Minibinder design against a STAS domain-containing protein

The target was a STAS domain-containing protein, and the sequence used may represent just one domain of it. The site was a mostly helical surface, with a few loop residues, where hydrophobic side chains lay among polar and charged ones.

Target sequence: MRASLQVSTQVGPGQAVLRLAGDCDEDTEQSLGESLTKVLAQAPPVLEIDLSGLNFGDSSLLHALLRALRAQESRQGRLVLRGPLSSRVRQLFRQSGTMGVFEDCLEEGGNDGSRRSGTTRSAGGSDVGEVAES

Starting design, a minibinder of 63 residues: SEEEEIKEMMKEMEEEAKKFPKDEAIQAQYKQFKELVKKGKASLKKLRRYFEVQLELVEMASN

Computed backbone of the complex, before any changes:
Amino acid sequence: MRASLQVSTQVGPGQAVLRLAGDCDEDTEQSLGESLTKVLAQAPPVLEIDLSGLNFGDSSLLHALLRALRAQESRQGRLVLRGPLSSRVRQLFRQSGTMGVFEDCLEEGGNDGSRRSGTTRSAGGSDVGEVAES
Amino acid sequence: SEEEEIKEMMKEMEEEAKKFPKDEAIQAQYKQFKELVKKGKASLKKLRRYFEVQLELVEMASN
């Protein structure tokens, strides 16, 4: 029971995958940061960060994701954020105002329903289609 | 020195928030940072996280 966040990496041809499971907060930040740094040093053309196992995140998660995004953009690489997101992580993105930052790299190709041609027009949550009025 | 660092971060975050008044994420980091400082319970490490998140957001907004 000593680790609240499990971080694993898989590096292959053309892609690296960093999988996160559990809770990401300031207590786990250094471990996550070190894993991210090692993966980024390999300069993968595509870095996937799998968030589907996260139950919770705070500003420490945001910092790591933004570091990854900036690093990939500076190298002309791609970042993919793999969902589905838990409701708490989705709420973090909404409340911090970063949903728009991550929208273009977020892929929720599971059975979450956000891969839509219909109801989920603004990929910002569990709301209805006319929410963008405000 | 810790107090000085917090004051410097606060000043910089305020300046960036003024440059990007419509950027929801940049504003939220500054607002949340101020509240944490006011309450006096957040560690310097936690406060640095808000500052660093805002810095990343500013870098992106400048493109």

All structures and binding effects described here were inferred by computation, not observed in experiments.

In the starting model, the binder's third helix lay along target residues S59 to R70 and also reached target E29. Its second helix met target S96, G97 and T98. Each trial mutated the current lead, initially this starting design, and was compared with it. Mutations always refer to binder positions.

Trial 1 was V53Q, which made for a much worse predicted binder against the target. Binder V53, in the third helix, had packed against target L62 and H63, and the variant could not be placed on the target with confidence. A polar amide was probably a poor substitute for a compact hydrophobic group beside that leucine. The mutation was dropped.

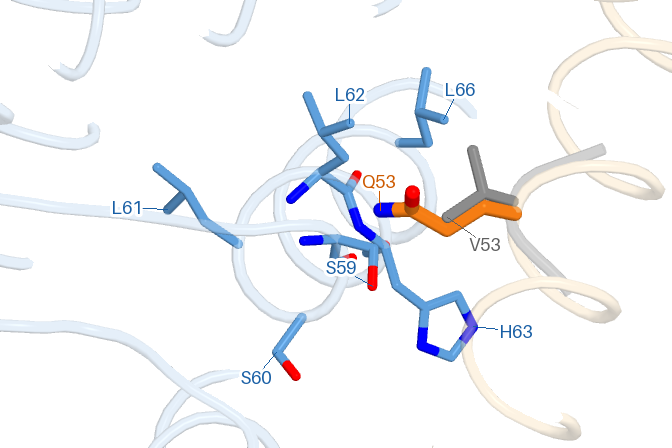
V53Q laid onto the earlier pose near target L62, H63 and L66, with the old side chain gray, the new one orange and target residues blue. These views use one predicted model apiece and draw its polar contacts as dashes; the discussion ignores those that don't recur across predictions.

In trial 2, with L57D+M60F, predicted binding went down sharply. Binder L57 had rested on target L66, and binder M60 on target L69 and R70. No reliable pose emerged. Putting a carboxylate against a leucine was a plausible cause, but the rigid phenylalanine ring could also have fitted badly. Neither mutation was kept.

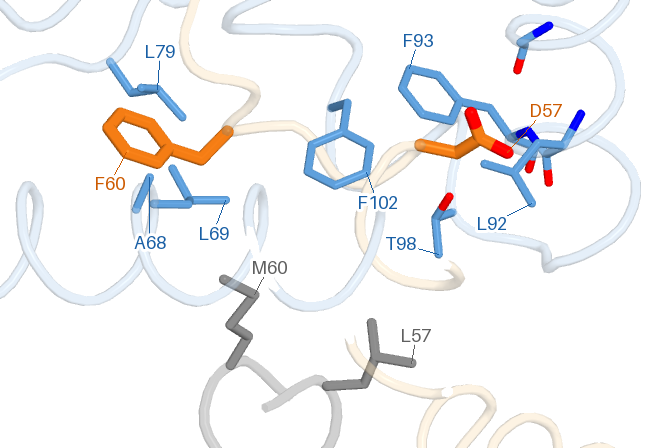
L57D+M60F laid onto the earlier pose, with target residues including L69, F93, T98 and F102.

The L57M variant of trial 3 showed essentially unchanged predicted binding. Methionine packed on target L66 as leucine had, although binder M60 lost its contact with target L69. Position 57 apparently accepted another hydrophobic side chain of similar size. With nothing gained, the current lead kept its leucine.

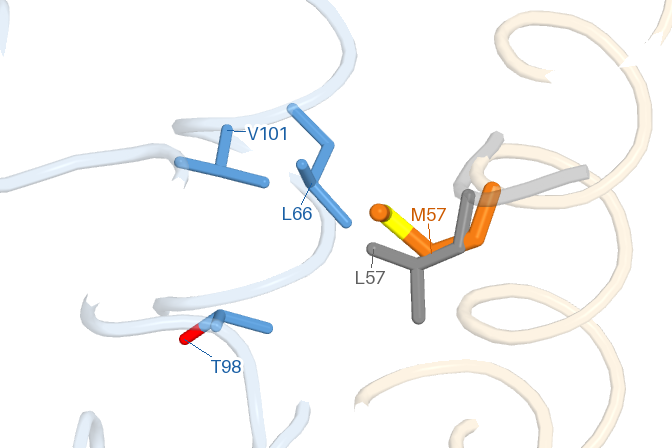
L57M with target L66, T98 and V101.

Trial 4 introduced A25E+L57W, and the result was a steep decline in predicted binding. Binder A25, in the second helix, had sat against target G97 and T98, while binder L57 had covered target L66. The variant had no dependable pose. Both replacements added bulk and one added charge, so either might have disrupted the fit. Both were discarded.

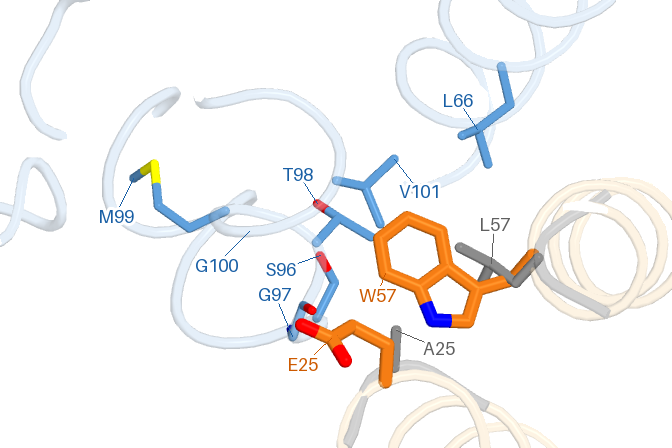
A25E+L57W laid onto the earlier pose near target L66, G97, T98 and V101.

The computed verdict on A25I, in trial 5, was reduced binding. Alanine's contacts with target G97 and T98 gave way to an uncertain placement. Because glycine has no side chain, the binder approached the target backbone directly here, and a branched isoleucine probably needed more room than was available. Alanine stayed.

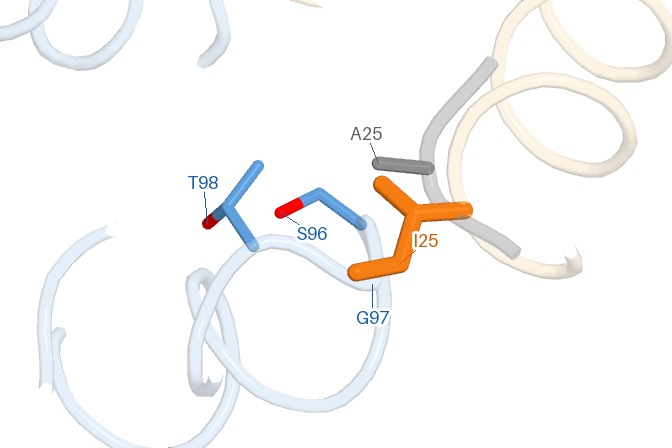
A25I laid onto the earlier pose beside target S96, G97 and T98.

What was modeled in trial 6 was R49D, and it appeared to impair binding. Binder R49, in the third helix, had packed against target E29 and formed a salt bridge with it. The aspartate variant gave no trustworthy pose. Reversing the charge would have set one carboxylate near another, making repulsion a likely explanation. The mutation was not kept.

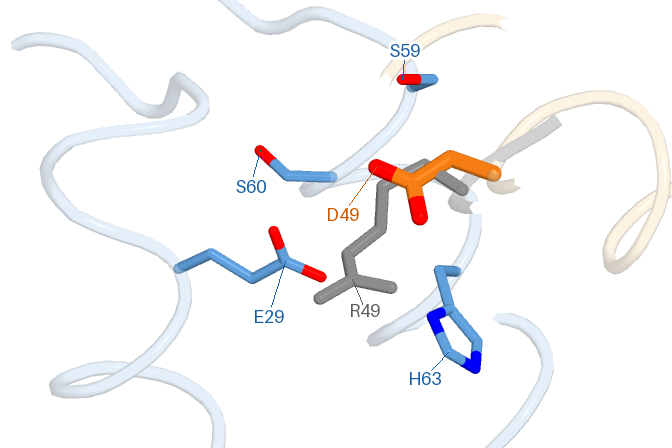
R49D with target E29, S59, S60 and H63.

In trial 7, Y50E+E52I+L57E made for a far worse predicted binder. Binder Y50 had packed on target S59, and binder L57 on target L66. Binder E52 had touched target H63 while lying near the like-charged target E29. The variant's position was unresolved. Any relief of that repulsion may have been outweighed by the new acids, particularly the one facing the leucine. All three mutations were dropped.

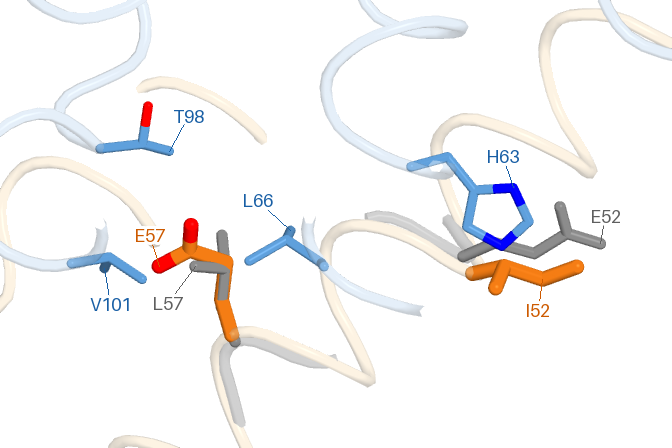
The L57E and E52I mutations laid onto the earlier pose near target H63, L66, T98 and V101.

With R49Y+V53L, in trial 8, predicted binding went down. Binder R49 had paired with target E29, and binder V53 had fitted against target L62 and H63, but the variant had no convincing pose. Leucine preserved the hydrophobic character while changing the size and shape, and tyrosine brought a broad ring. Either could have crowded the interface, and neither was retained.

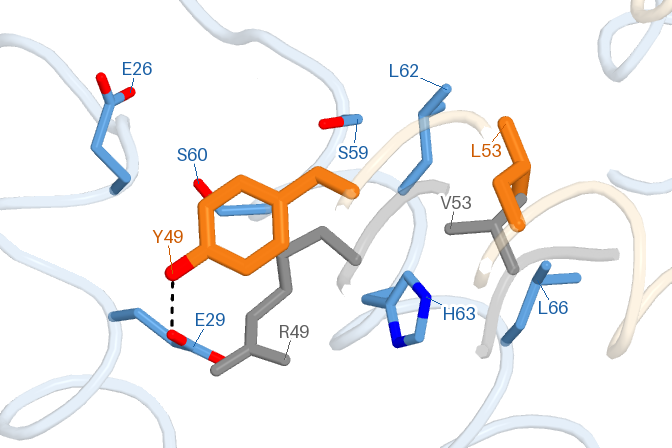
R49Y+V53L with target E29, S59, L62 and H63.

The Q29R+K46L+V53I variant of trial 9 showed reduced predicted binding. Binder Q29 had hydrogen-bonded to the backbone of target S96, binder K46 had only grazed target E26, and binder V53 had packed on target L62 and H63. The modeled placement was unreliable. Losing the glutamine's hydrogen bond or enlarging the valine might have been responsible, but the effects could not be separated. The current lead stood.

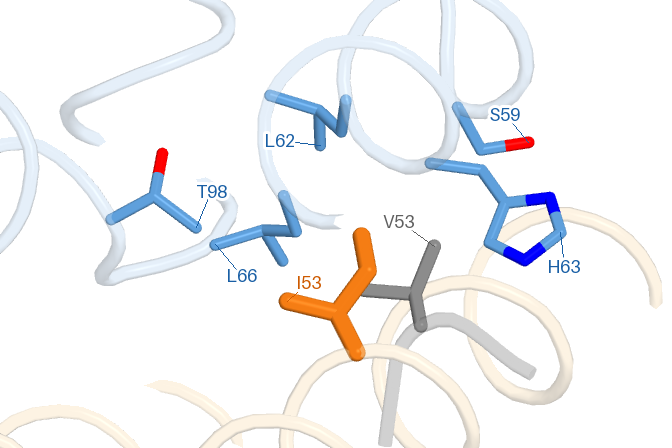
The V53I mutation with target S59, L62, H63 and L66.

Introducing Q32W+E56I+E59W in trial 10 brought a decline in predicted binding. Binder Q32 had made only marginal contact with target Q95. Binder E56 had packed on target H63 and L66 and formed a salt bridge with target R70, which binder E59 also touched. No firm pose was found. The variant removed two acids near that arginine and added two large rings, leaving the cause unclear. It was set aside.

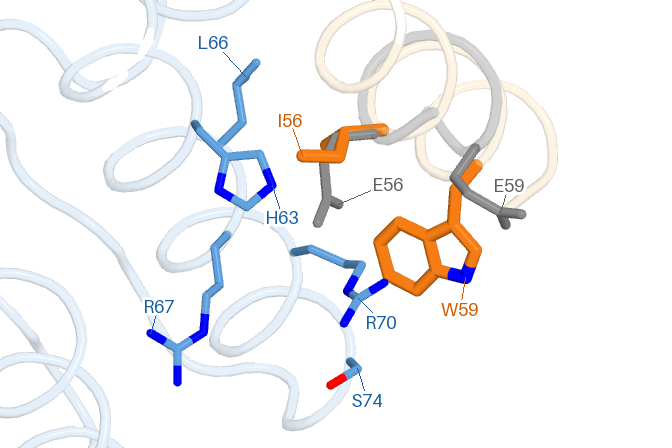
The E56I and E59W mutations with target H63, L66, R67 and R70.

The computed verdict on Q32R, in trial 11, was reduced binding, and the variant lacked a well-defined pose. Binder Q32, in the second helix, had merely brushed target Q95, so its contacts did not explain the loss. The extra length or positive charge may have been unwelcome there. Glutamine stayed.

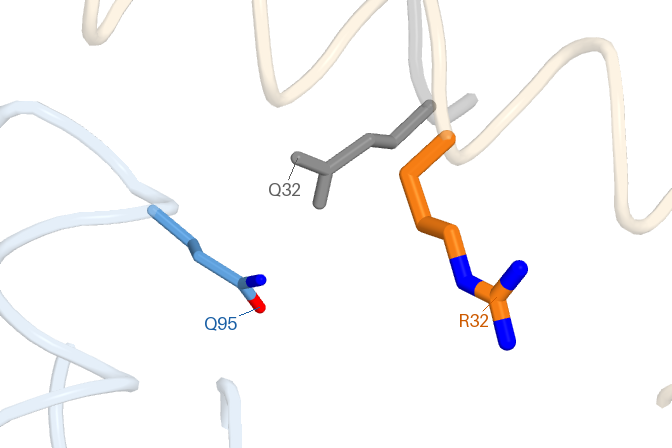
Q32R beside target Q95.

Trial 12 modeled A25G+E56T, which appeared to enhance binding. Where binder A25 had packed on target G97 and T98, glycine made a backbone-to-backbone hydrogen bond with that G97, perhaps by allowing a closer approach. Binder T56 gave up the glutamate's salt bridge to target R70 and its contact with target H63, and packed on target L66 and R70. Binder R49 also gained contacts with target S60 and H63. Neither mutation could be credited alone, and the pair became the current lead.

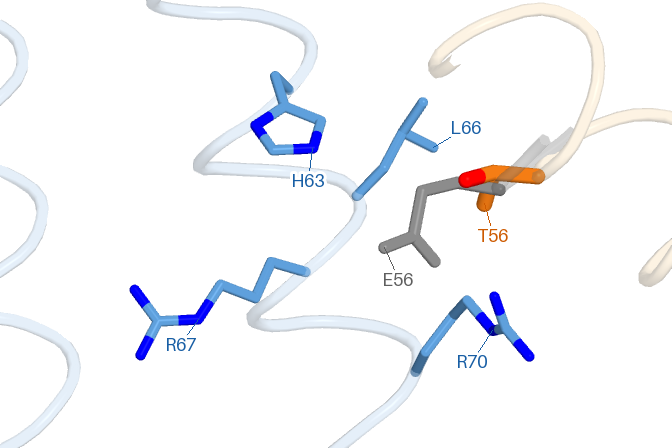
The E56T mutation with target H63, L66, R67 and R70.

In trial 13, R49V made for a better predicted binder. Binder R49 had bridged to target E29 and packed on target S59, S60 and H63, and of these valine kept only the serine contacts. Elsewhere, binder E24 gained packing on target G97, binder Q29 a hydrogen bond to target S59, and binder K46 packing on target E26. The salt bridge was thus dispensable. A small, neutral side chain may have let the helices settle better without the repulsion suspected for aspartate. R49V was carried forward.

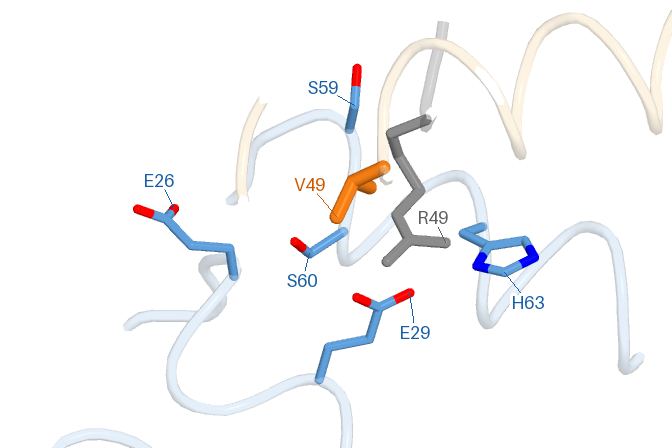
R49V with target E29, S59, S60 and H63.

With G25A+M60L, in trial 14, predicted binding went up. The restored binder A25 packed on target T98 in place of glycine's hydrogen bond to target G97. Binder M60 had been touching target L66 and R70, whereas leucine touched target L69 and R70. The recent contacts of binder Q29 with target S59 and binder K46 with target E26 disappeared. Alanine favors a helix more than glycine does, and leucine is less flexible than methionine, so either might have steadied the interface. Both entered the current lead.

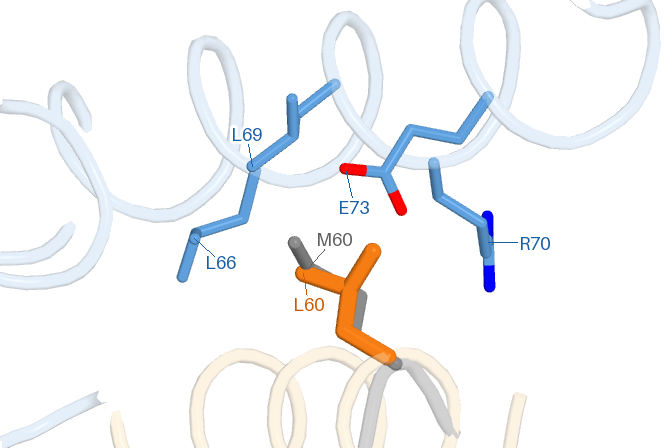
The M60L mutation, with the old binder laid onto the new pose, near target L66, L69, R70 and E73.

The T56L variant of trial 15 showed improved predicted binding. Threonine had packed on target L66 and R70, and leucine kept both while also reaching target R67. Its longer hydrophobic side chain probably covered more of the target leucine and the aliphatic stems of the arginines, and it also suits a helix better. T56L was kept.

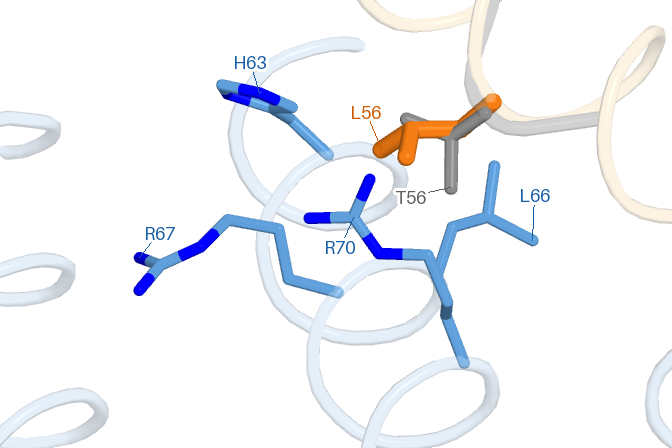
T56L with target H63, L66, R67 and R70.

Trial 16 introduced Q32F+K45R, and predicted binding declined severely. In the current lead, binder Q32 had hydrogen-bonded to the backbone of target Q95. Binder K45 had packed on target E26, hydrogen-bonded to its backbone and formed a salt bridge with target D27. The variant could not be positioned reliably. Phenylalanine's side chain cannot make the glutamine's bond, and arginine may have kept the charge without matching the lysine's geometry. Both were dropped.

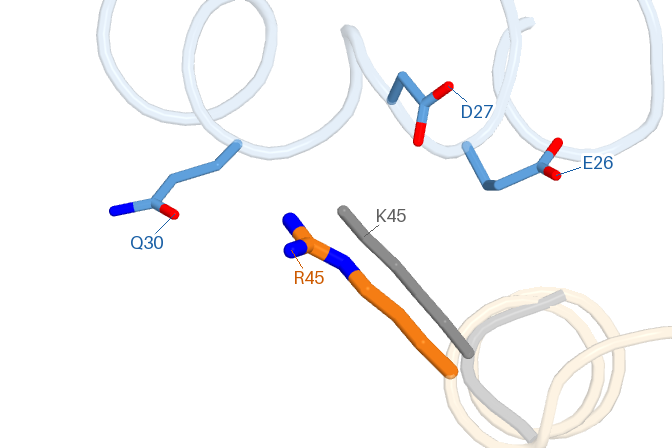
The K45R mutation laid onto the earlier pose near target E26, D27 and Q30.

The computed verdict on E12L+D23N+Y50V, in trial 17, was improved binding. Binder positions 12, in the first helix, and 23, in a loop, had no persistent target contact before or after. Binder Y50 had packed on target S59, which valine scarcely reached. Binder K46 gained a salt bridge with target D58, while binder Q32 lost its hydrogen bond to target Q95. The new salt bridge may have helped, as might removing two acids from a binder facing an acidic patch, but no single mutation could be credited. All three were carried forward.

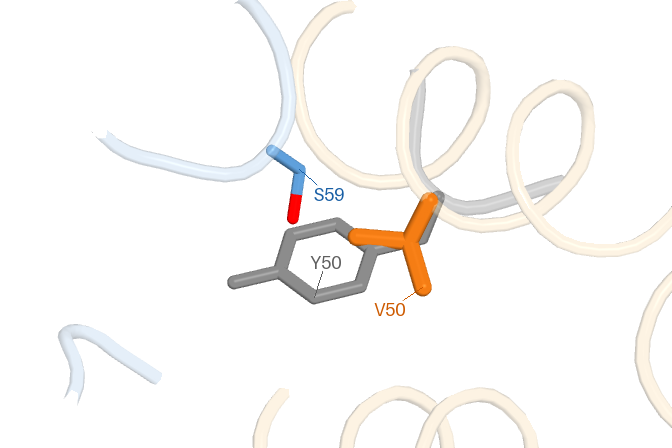
The Y50V mutation beside target S59.

Trial 18 modeled A25H+A28L+V50Y, which appeared to impair binding greatly. Binder A25 had packed on target G97 and T98, binder A28 on target S96, and binder V50 had lain just within reach of target S59. No credible pose resulted. Tyrosine had been accommodated in earlier leads, so crowding where the two alanines had sat seemed the likelier cause. None of the mutations was kept.

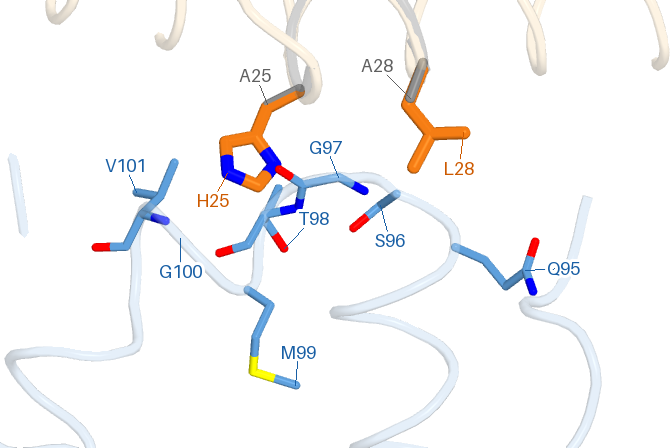
The A25H and A28L mutations laid onto the earlier pose near target S96, G97 and T98.

The best design overall came from trial 17 and differed from the start by E12L+D23N+R49V+Y50V+E56L+M60L. It was predicted to bind far better than the starting design, and its interface was modeled with confidence.

Final sequence: SEEEEIKEMMKLMEEEAKKFPKNEAIQAQYKQFKELVKKGKASLKKLRVVFEVQLLLVELASN

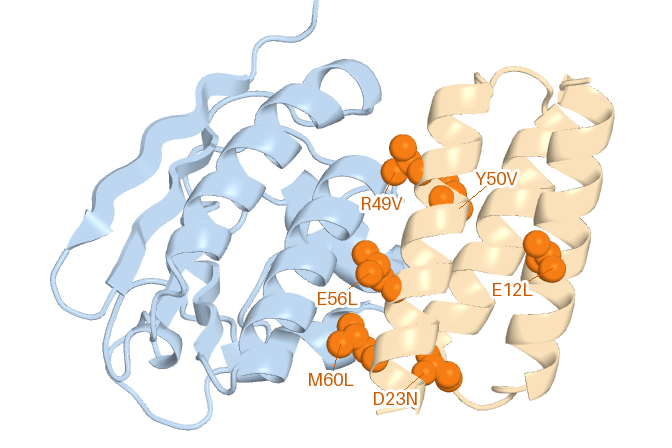
The whole final complex, with the target pale blue, the binder pale orange and side chains that differ from the start shown as orange spheres.

Overall, the predictions favored a row of small to medium hydrophobic side chains on the binder's third helix: V49 against target S59 and S60, V53 against target L62 and H63, L56 and L57 over target L66, and L60 beside target R70. The gains from valine at 49 and leucine at 56 were each isolated by a single mutation, and methionine was tolerated at 57. On the second helix, the predictions favored alanine or glycine at 25 and were consistent with a small residue at 28, where the binder passed close to target S96 through T98.

Polar contacts bordered this packing in the final model. Binder K45 and K46 paired with target D27 and D58, and binder E59 with target R70. Binder Q29 hydrogen-bonded to the backbone of target S96, and binder E52 to target H63.

Single mutations argued against glutamine at binder position 53, aspartate at 49, isoleucine at 25 and arginine at 32. Acids or tryptophan at 57, larger hydrophobic residues at 53, aromatic rings at 32 and arginine at 45 also appeared only in variants with weaker predicted binding, but always alongside other mutations, so the case for avoiding them was less certain.